Designing a nanobody against a C40 family peptidase

The target, a C40 family peptidase: MTSSGAASTAVRDQIISFAQTKLGSPYVWGATGPNTFDCSGFVGYVFKKAANVSLPRVSSSQATFKPRISSMNMTKGDLVFFETTGKGRISHVGIYMGNRQFIHASSGSRRVTVSSLDSNFYNKTFRWAINPFSS

The starting nanobody, numbered sequentially along its chain: QVQLVESGGGLVQAGGSLRLSCAASGFTGSIEAWAWYRQAPGKEREWVAAIVPSSGLTRYADSVKGRFTISRDNAKNTVYLQMNSLKPEDTAVYYCNVLILGRNGNYETYWGQGTQVTVSA

Predicted structure:
């Protein structure tokens, strides 16, 4: 495992595959695993378990953990961030799976699920992505 | 050495069905997740479906919900994808993906070599 600006494709695949082991897990505000999650708790748990990467606890801090990248430059394993409350700050996070899909703990669906950046809601609320492995 | 053997691809007319299989061997530890992905020419590889072997819980991409069914046989270390009501848009190379938790406590992922599915109009 490397700590340089780009993680191997294998590490990014491990993150996504590990995240899938938690599909259907309930959304619980404040939860960080192993069996229930909020949005940033899920991402933190997955990155720690699958890649030994420690992320900040809350989504707004996760969103500034590394430099922003545009949606045109995302690759699988990057983090995608949304403003979903209307209060003007990042409030939601997911793990990008490629092809405009992401896995996340969703309060709306009340569980870990896969959603599309092309849905009306997530298209309108998307703000930016980060490469969590950049230097 | 871990091996994934995919089978079941081929040519089919629109509206038809195919069943894909992927069997894992040569590993120690436990299979923690299966997924199917697909890659059409000129496009990114996209996630299609996943199953958690221990619970049997499944999830699907919106484009295949109601038409595709993922299942597994834990005794045979095999994942399946039943594809019904196939459309030309389903034409792609289909890849199985497996997450294994090794006895050393490390997670590793493996990909199959892919099997071609071609759906003619």
């Amino acid at each position: 495992m490397t700590s340089s600006g780009a993680a191997s494709t294998a590490v990014r695949d491990q993150i996504i595959s590990f995240a899938q082991t938690k599909l259907g897990s309930p959304y619980v505000w404040g939860a960080t695993g192993p069996n229930t999650f909020d949005c940033s708790g899920f991402v933190g748990y997955v990155f720690k378990k699958a890649a030994n990467v420690s992320l900040p606890r809350v989504s707004s801090s996760q969103a500034t953990f590394k430099p922003r990248i545009s949606s045109m430059n995302m690759t699988k394993g990057d983090l995608v961030f949304f403003e979903t409350t209307g209060k003007g700050r990042i409030s939601h996070v997911g793990i990008y799976m490629g092809n405009r899909q992401f896995i996340h703990a969703s309060s709306g669906s009340r569980r870990v699920t896969v959603s599309s950046l092309d849905s009306n809601f997530y298209n309108k609320t998307f703000r930016w992505a980060i490469n969590p492995f950049s230097s | 050495q871990v091996q994934l053997v995919e089978s079941g691809g081929g040519l089919v007319q629109a509206g038809g069905s195919l069943r894909l299989s992927c069997a894992a061997s040569g590993f120690t530890g436990s299979i923690e997740a299966w997924a199917w992905y697909r890659q059409a020419p000129g496009k990114e590889r996209e996630w299609v479906a996943a199953i958690v072997p221990s619970s049997g819980l499944t999830r699907y991409a919106d484009s295949v919900k109601g038409r595709f069914t993922i299942s597994r046989d834990n005794a045979k270390n095999t994942v399946y994808l039943q594809m019904n009501s196939l459309k030309p848009e389903d034409t792609a190379v289909y890849y199985c993906n497996v997450l294994i938790l090794g006895r050393n406590g490390n997670y590793e992922t493996y990909w199959g070599q892919g099997t071609q599915v071609t759906v003619s109009a």

All structures and effects on binding described here come from computation rather than experiment.

1. Leu99, in the binder's CDR3 loop, rests against Ser17 and Phe18 on a target helix, so what does p.Leu99Asp do? It is predicted to impair binding severely, and the starting sequence remains the working design. No reliable bound arrangement emerges for the variant. The likely reason is that leucine covers the phenylalanine ring with a nonpolar surface, whereas aspartate brings a charge that is costly to take out of water.

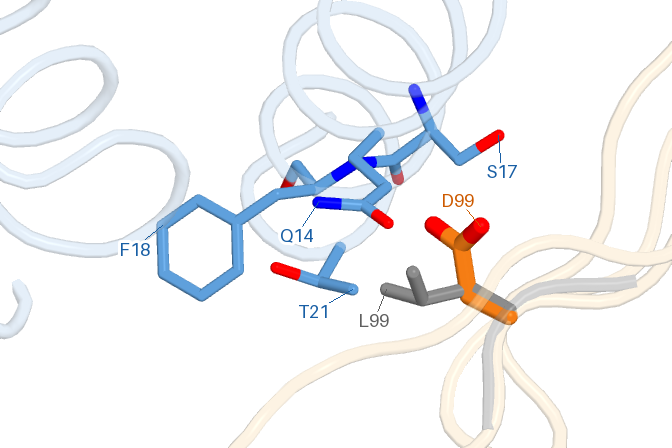
The change p.Leu99Asp, overlaid on the earlier design's pose, with the old side chain gray, the new one orange, and target Gln14, Ser17, Phe18 and Thr21 blue. Dashes in these pictures mark polar contacts in a single prediction; the text counts only contacts that most of the models share.

2. What about p.Tyr107Asp, at another CDR3 residue that lies against target Phe18? The modelled interface deteriorates sharply, and tyrosine stays. The variant cannot be placed on the target with confidence. A short, charged side chain is probably a poor substitute for the broad ring that meets Phe18.

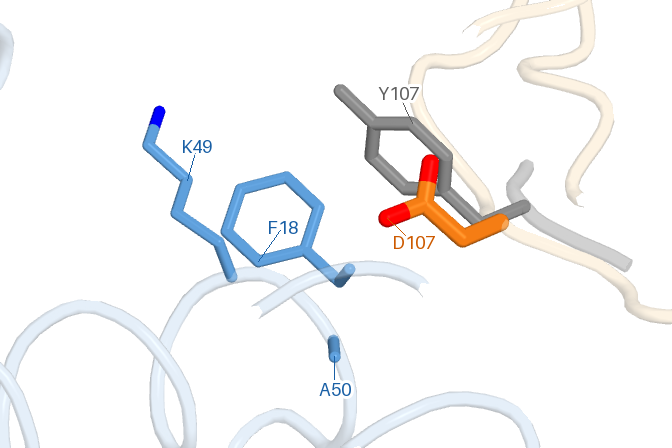
The change p.Tyr107Asp, overlaid on the earlier design's pose, with target Phe18, Lys49 and Ala50.

3. In CDR2, binder Val52 sits against target Thr21; how does p.Val52His fare? It scores far below the working design and is dropped. With no dependable pose, there are no new contacts to read. Histidine is both larger and more polar than valine, and either property could be unwelcome so close to the helix.

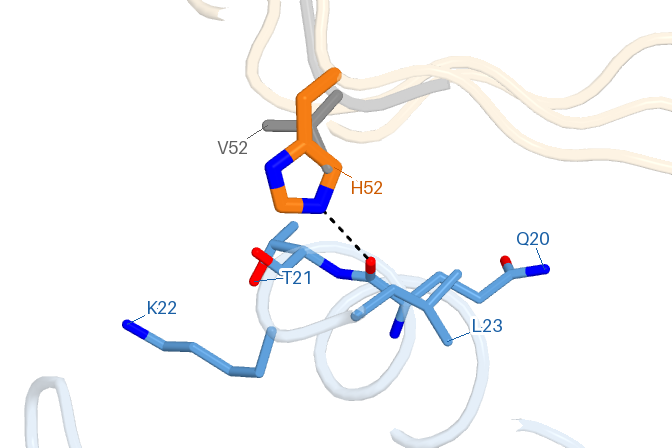
The change p.Val52His, with target Gln20, Thr21, Lys22 and Leu23.

4. If p.Tyr107Asn replaces the binder's ring beside target Phe18 with a neutral amide, what follows? The change is predicted to diminish binding greatly, so Tyr107 is retained. Again the bound position is uncertain. Since asparagine fares badly just as aspartate does, charge alone cannot be the explanation, and the loss of a sizeable hydrophobic surface is the likelier cause.

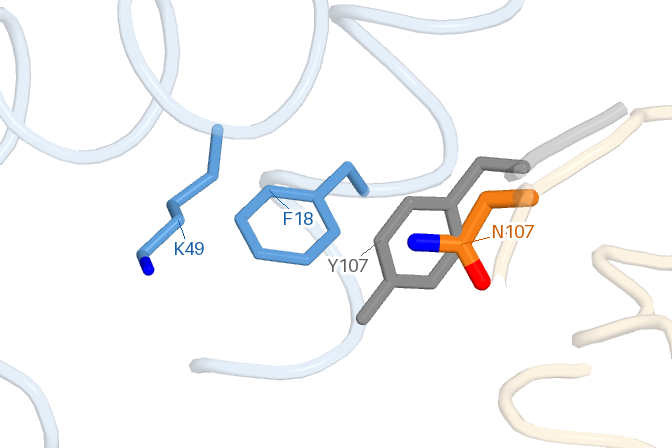
The change p.Tyr107Asn, with target Phe18 and Lys49.

5. Binder Glu32, in CDR1, only grazes target Thr21, so what comes of p.Glu32Asn? The variant scores far below the working design, and glutamate is kept. Asparagine brushes Thr21 just as lightly, which leaves this large loss unexplained by the contacts.

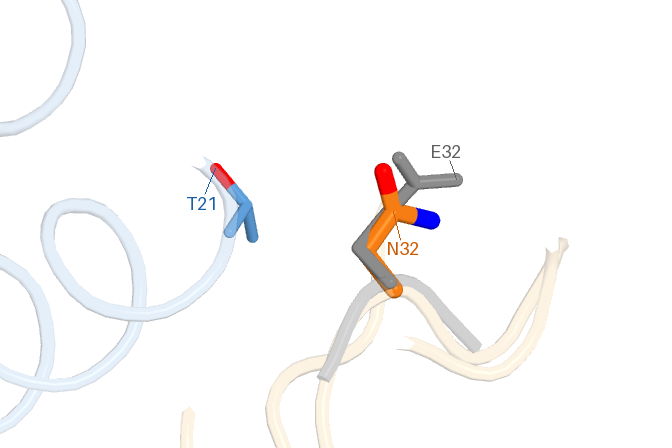
The change p.Glu32Asn, with target Thr21.

6. Binder Glu108, in CDR3, only grazes target Gln14, so what comes of p.Glu108Gly? It is predicted to improve binding, and the variant becomes the working design. Glycine remains at the fringe of Gln14, while elsewhere binder Leu57 loses its contact with target Gly24. Neither observation accounts for the gain. Removing an acidic side chain may relieve an unfavorable electrostatic effect, but that is conjecture.

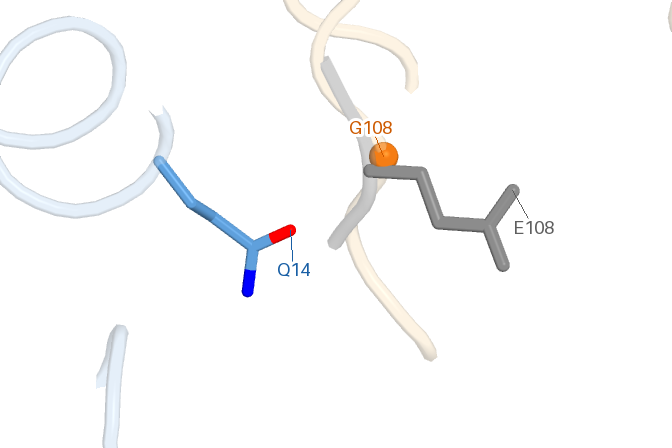
The change p.Glu108Gly, with target Gln14.

7. What happens when p.Thr109Phe enlarges a CDR3 residue that nestles against target Asp13 and Gln14? The modelled interface deteriorates badly, and Thr109 stays. The variant finds no convincing seat on the target. Plausibly, a bulky nonpolar ring fits poorly against this polar stretch of helix, where the compact threonine has room.

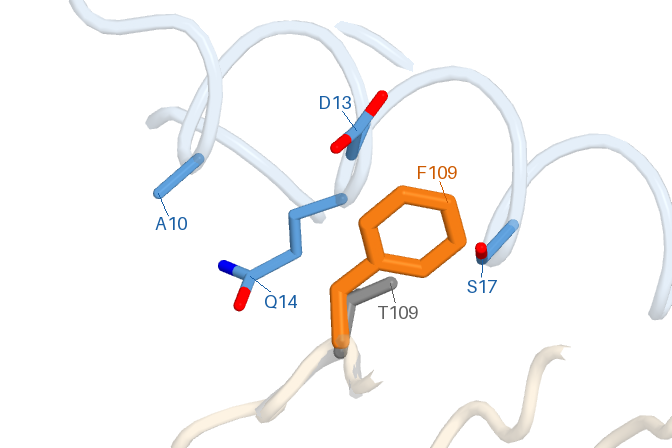
The change p.Thr109Phe, overlaid on the earlier design's pose, with target Ala10, Asp13, Gln14 and Ser17.

8. Binder Asn104, also in CDR3, makes no lasting contact with the target; what is the effect of p.Asn104Ser? Predicted binding is essentially unchanged, and the working design keeps asparagine. Serine finds no steady partner either, as might be expected when one small polar residue replaces another away from the interface.

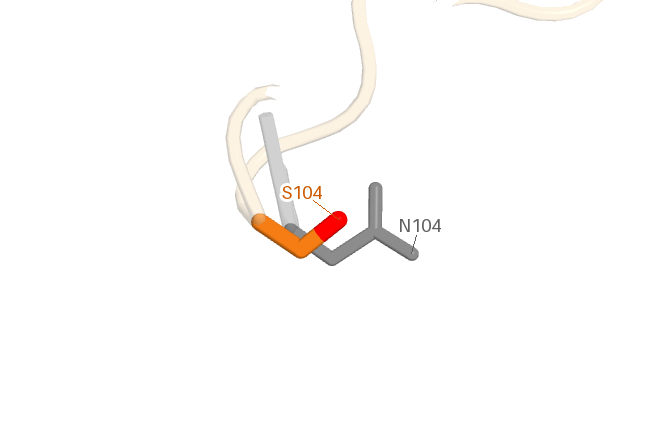
The change p.Asn104Ser, with no target residue near enough to be drawn.

9. How does the design respond to p.Asn97Asp, at a CDR3 residue that forms a hydrogen bond with target Ser17? The change is predicted to impair binding heavily and is not carried forward. No trustworthy pose is obtained. The two side chains are nearly alike in shape, but asparagine can donate a hydrogen bond and charged aspartate can only accept. Losing the donor, burying a charge, or both may be responsible.

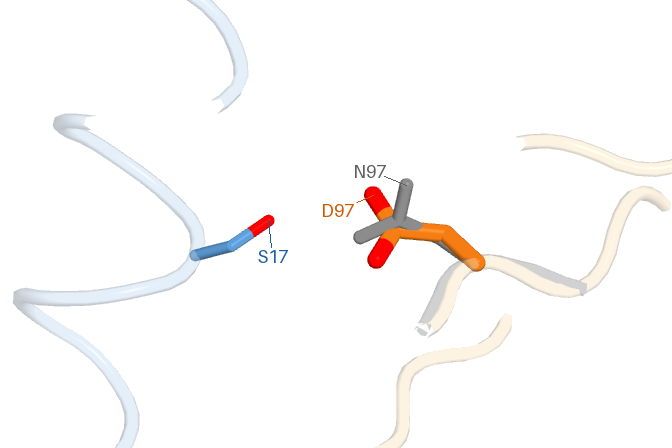
The change p.Asn97Asp, overlaid on the earlier design's pose, with target Ser17.

10. In the working design, binder Tyr107 touches both Gln14 and Phe18 of the target; where does p.Tyr107Leu land? It scores about level, and tyrosine remains. Leucine contacts the same two residues. Set beside aspartate and asparagine, this suggests that the position needs hydrophobic bulk, with neither the aromatic ring nor the hydroxyl being essential.

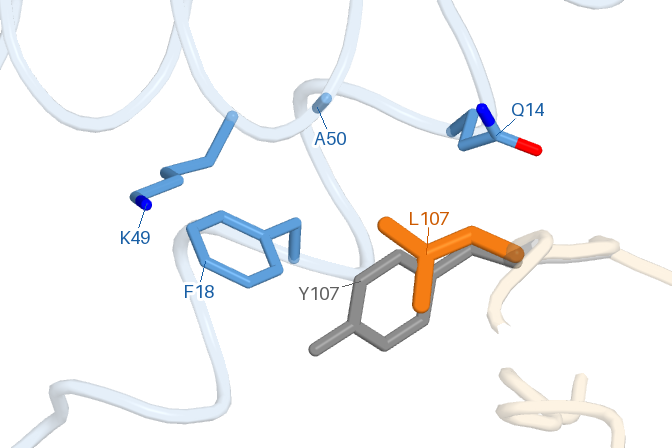
The change p.Tyr107Leu, with target Gln14, Phe18, Lys49 and Ala50.

11. Binder Ser55, in CDR2, has no consistent partner on the target; what is the effect of p.Ser55Lys? It is predicted to boost binding and joins p.Glu108Gly in the working design. Lysine forms hydrogen bonds to the backbone of target Thr21 and Leu23, and to target Ser25. Elsewhere, binder Trp47 gains a hydrogen bond to target Gln20. The long side chain probably spans a gap that serine cannot, delivering its amino group to where the helix gives way to a loop and backbone carbonyls are available.

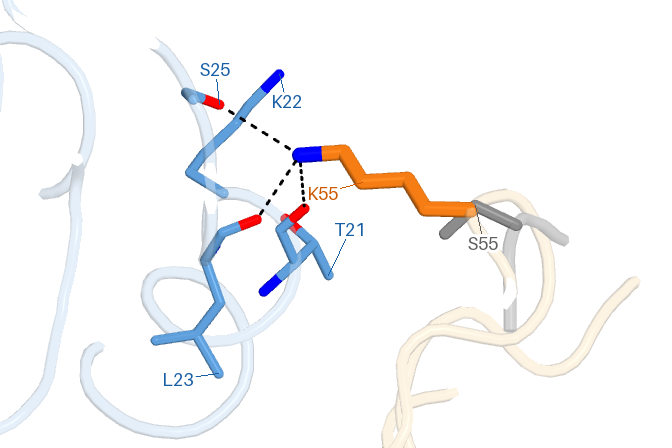
The change p.Ser55Lys, with target Thr21, Lys22, Leu23 and Ser25.

12. What does p.Ala33Val do in CDR1, where alanine scarcely reaches target Ser17 and Thr21? The modelled interface improves, and this change also enters the working design. Valine settles against target Gln20 and Thr21, while binder Val52 loses its close contact with Thr21. The extra methyl groups seem to fill space along the helix, taking over some of the packing from Val52.

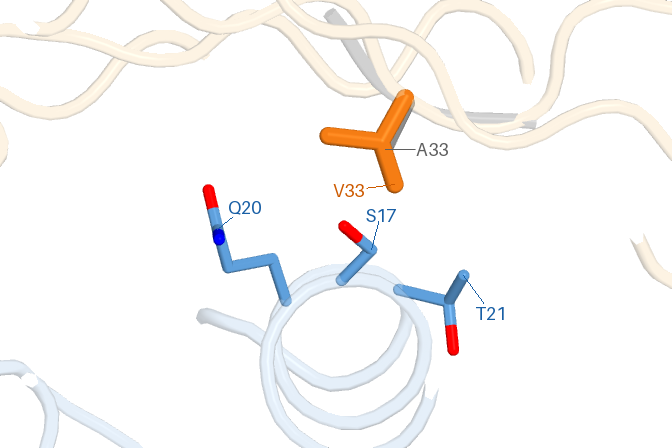
The change p.Ala33Val, with target Ser17, Gln20 and Thr21.

13. Now that binder Val52 only skims target Gln20 and Thr21, how does p.Val52Thr fare? It is predicted to diminish binding, so valine stays. Threonine makes the same faint contacts, but binder Lys55 loses its hydrogen bond to the Thr21 backbone. Binder Glu44 also loses its hydrogen bond to target Tyr96 and its contact with target Gly98. Threonine is close to valine in size, so together with histidine it points to a preference for a nonpolar side chain here. The distant losses may reflect a small shift of the whole binder.

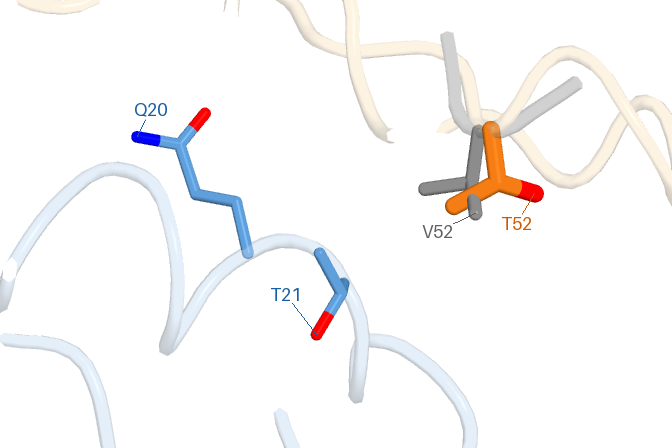
The change p.Val52Thr, with target Gln20 and Thr21.

14. What if p.Gly108Thr restores a side chain to the binder where glycine lightly brushes target Gln14? The modelled interface holds about steady, and glycine is kept. Threonine's contact with Gln14 is just as slight. The earlier gain at this position therefore seems to owe more to removing glutamate than to the flexibility of glycine.

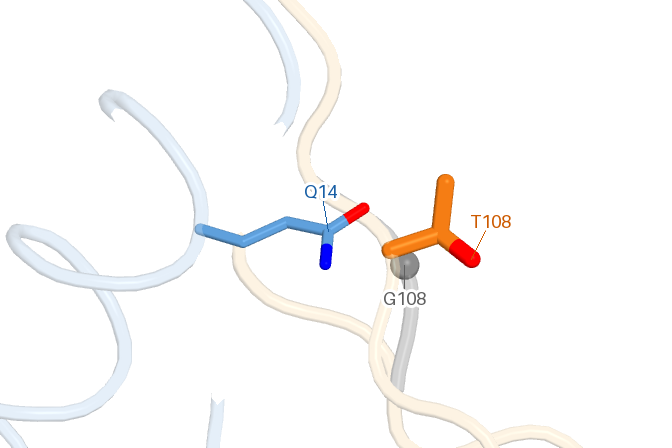
The change p.Gly108Thr, with target Gln14.

15. With Val33 and Lys55 now in the binder, and its Tyr107 lying against target Phe18, what does p.Tyr107Leu do this time? Once more it scores on a par with the working design, which retains tyrosine. Leucine rests against target Gln14 and Phe18, supporting the inference that either large hydrophobic side chain can serve here.

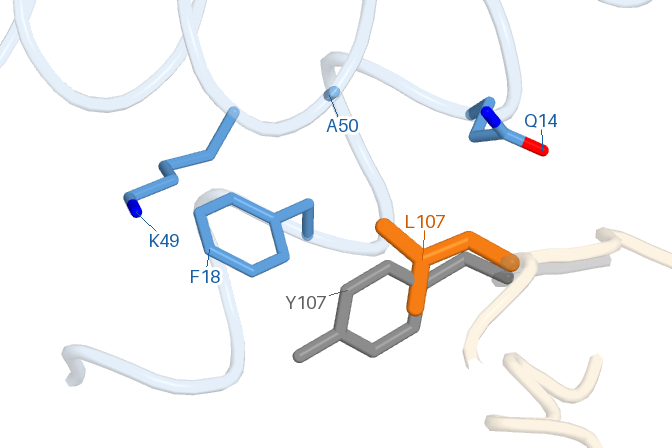
The change p.Tyr107Leu, with target Gln14, Phe18, Lys49 and Ala50.

The best design overall carries p.Ala33Val+p.Ser55Lys+p.Glu108Gly. It scores far above the starting nanobody, and its interface is predicted with confidence.

Its sequence: QVQLVESGGGLVQAGGSLRLSCAASGFTGSIEVWAWYRQAPGKEREWVAAIVPSKGLTRYADSVKGRFTISRDNAKNTVYLQMNSLKPEDTAVYYCNVLILGRNGNYGTYWGQGTQVTVSA

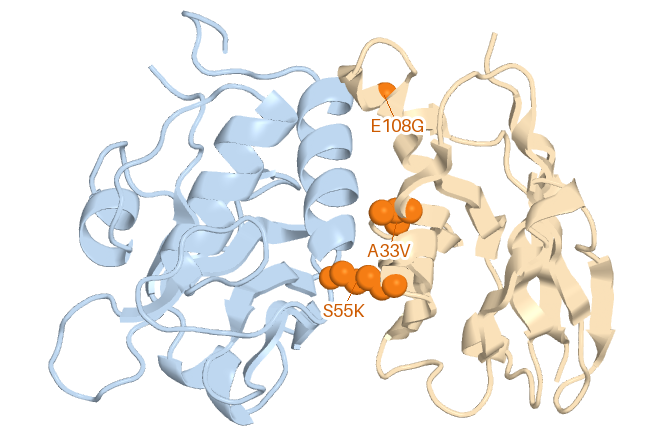
The whole final complex, with the target pale blue, the binder pale orange and the side chains that differ from the start as orange spheres.

What, then, does this target want from a binder? The predictions favor a close fit along its helix from Asp13 to Thr21. Target Phe18 calls for hydrophobic partners, supplied by binder Leu99 and by tyrosine or leucine at 107. The polar residues nearby suit the binder's neutral Asn97, bonded to Ser17, and its compact Thr109, against Asp13 and Gln14. Near target Gln20 and Thr21, small nonpolar valines are favored at binder positions 33 and 52, with lysine at 55 donating hydrogen bonds to the end of the helix and the loop beyond.

The binder's framework also contributes in the model, although no trial tests it. Trp111 meets target Asp13, Tyr37 and Trp47 bond to target Gln20, and Glu44, Glu46 and Trp47 cover the target's strands and loop around Asn99.

The predictions argue against short polar or acidic residues facing target Phe18, and against aspartate at binder position 97, a bulky ring at 109 and polar side chains at 52. For reasons the contacts do not reveal, they also favor glutamate over asparagine at 32, and glycine or threonine over glutamate at 108.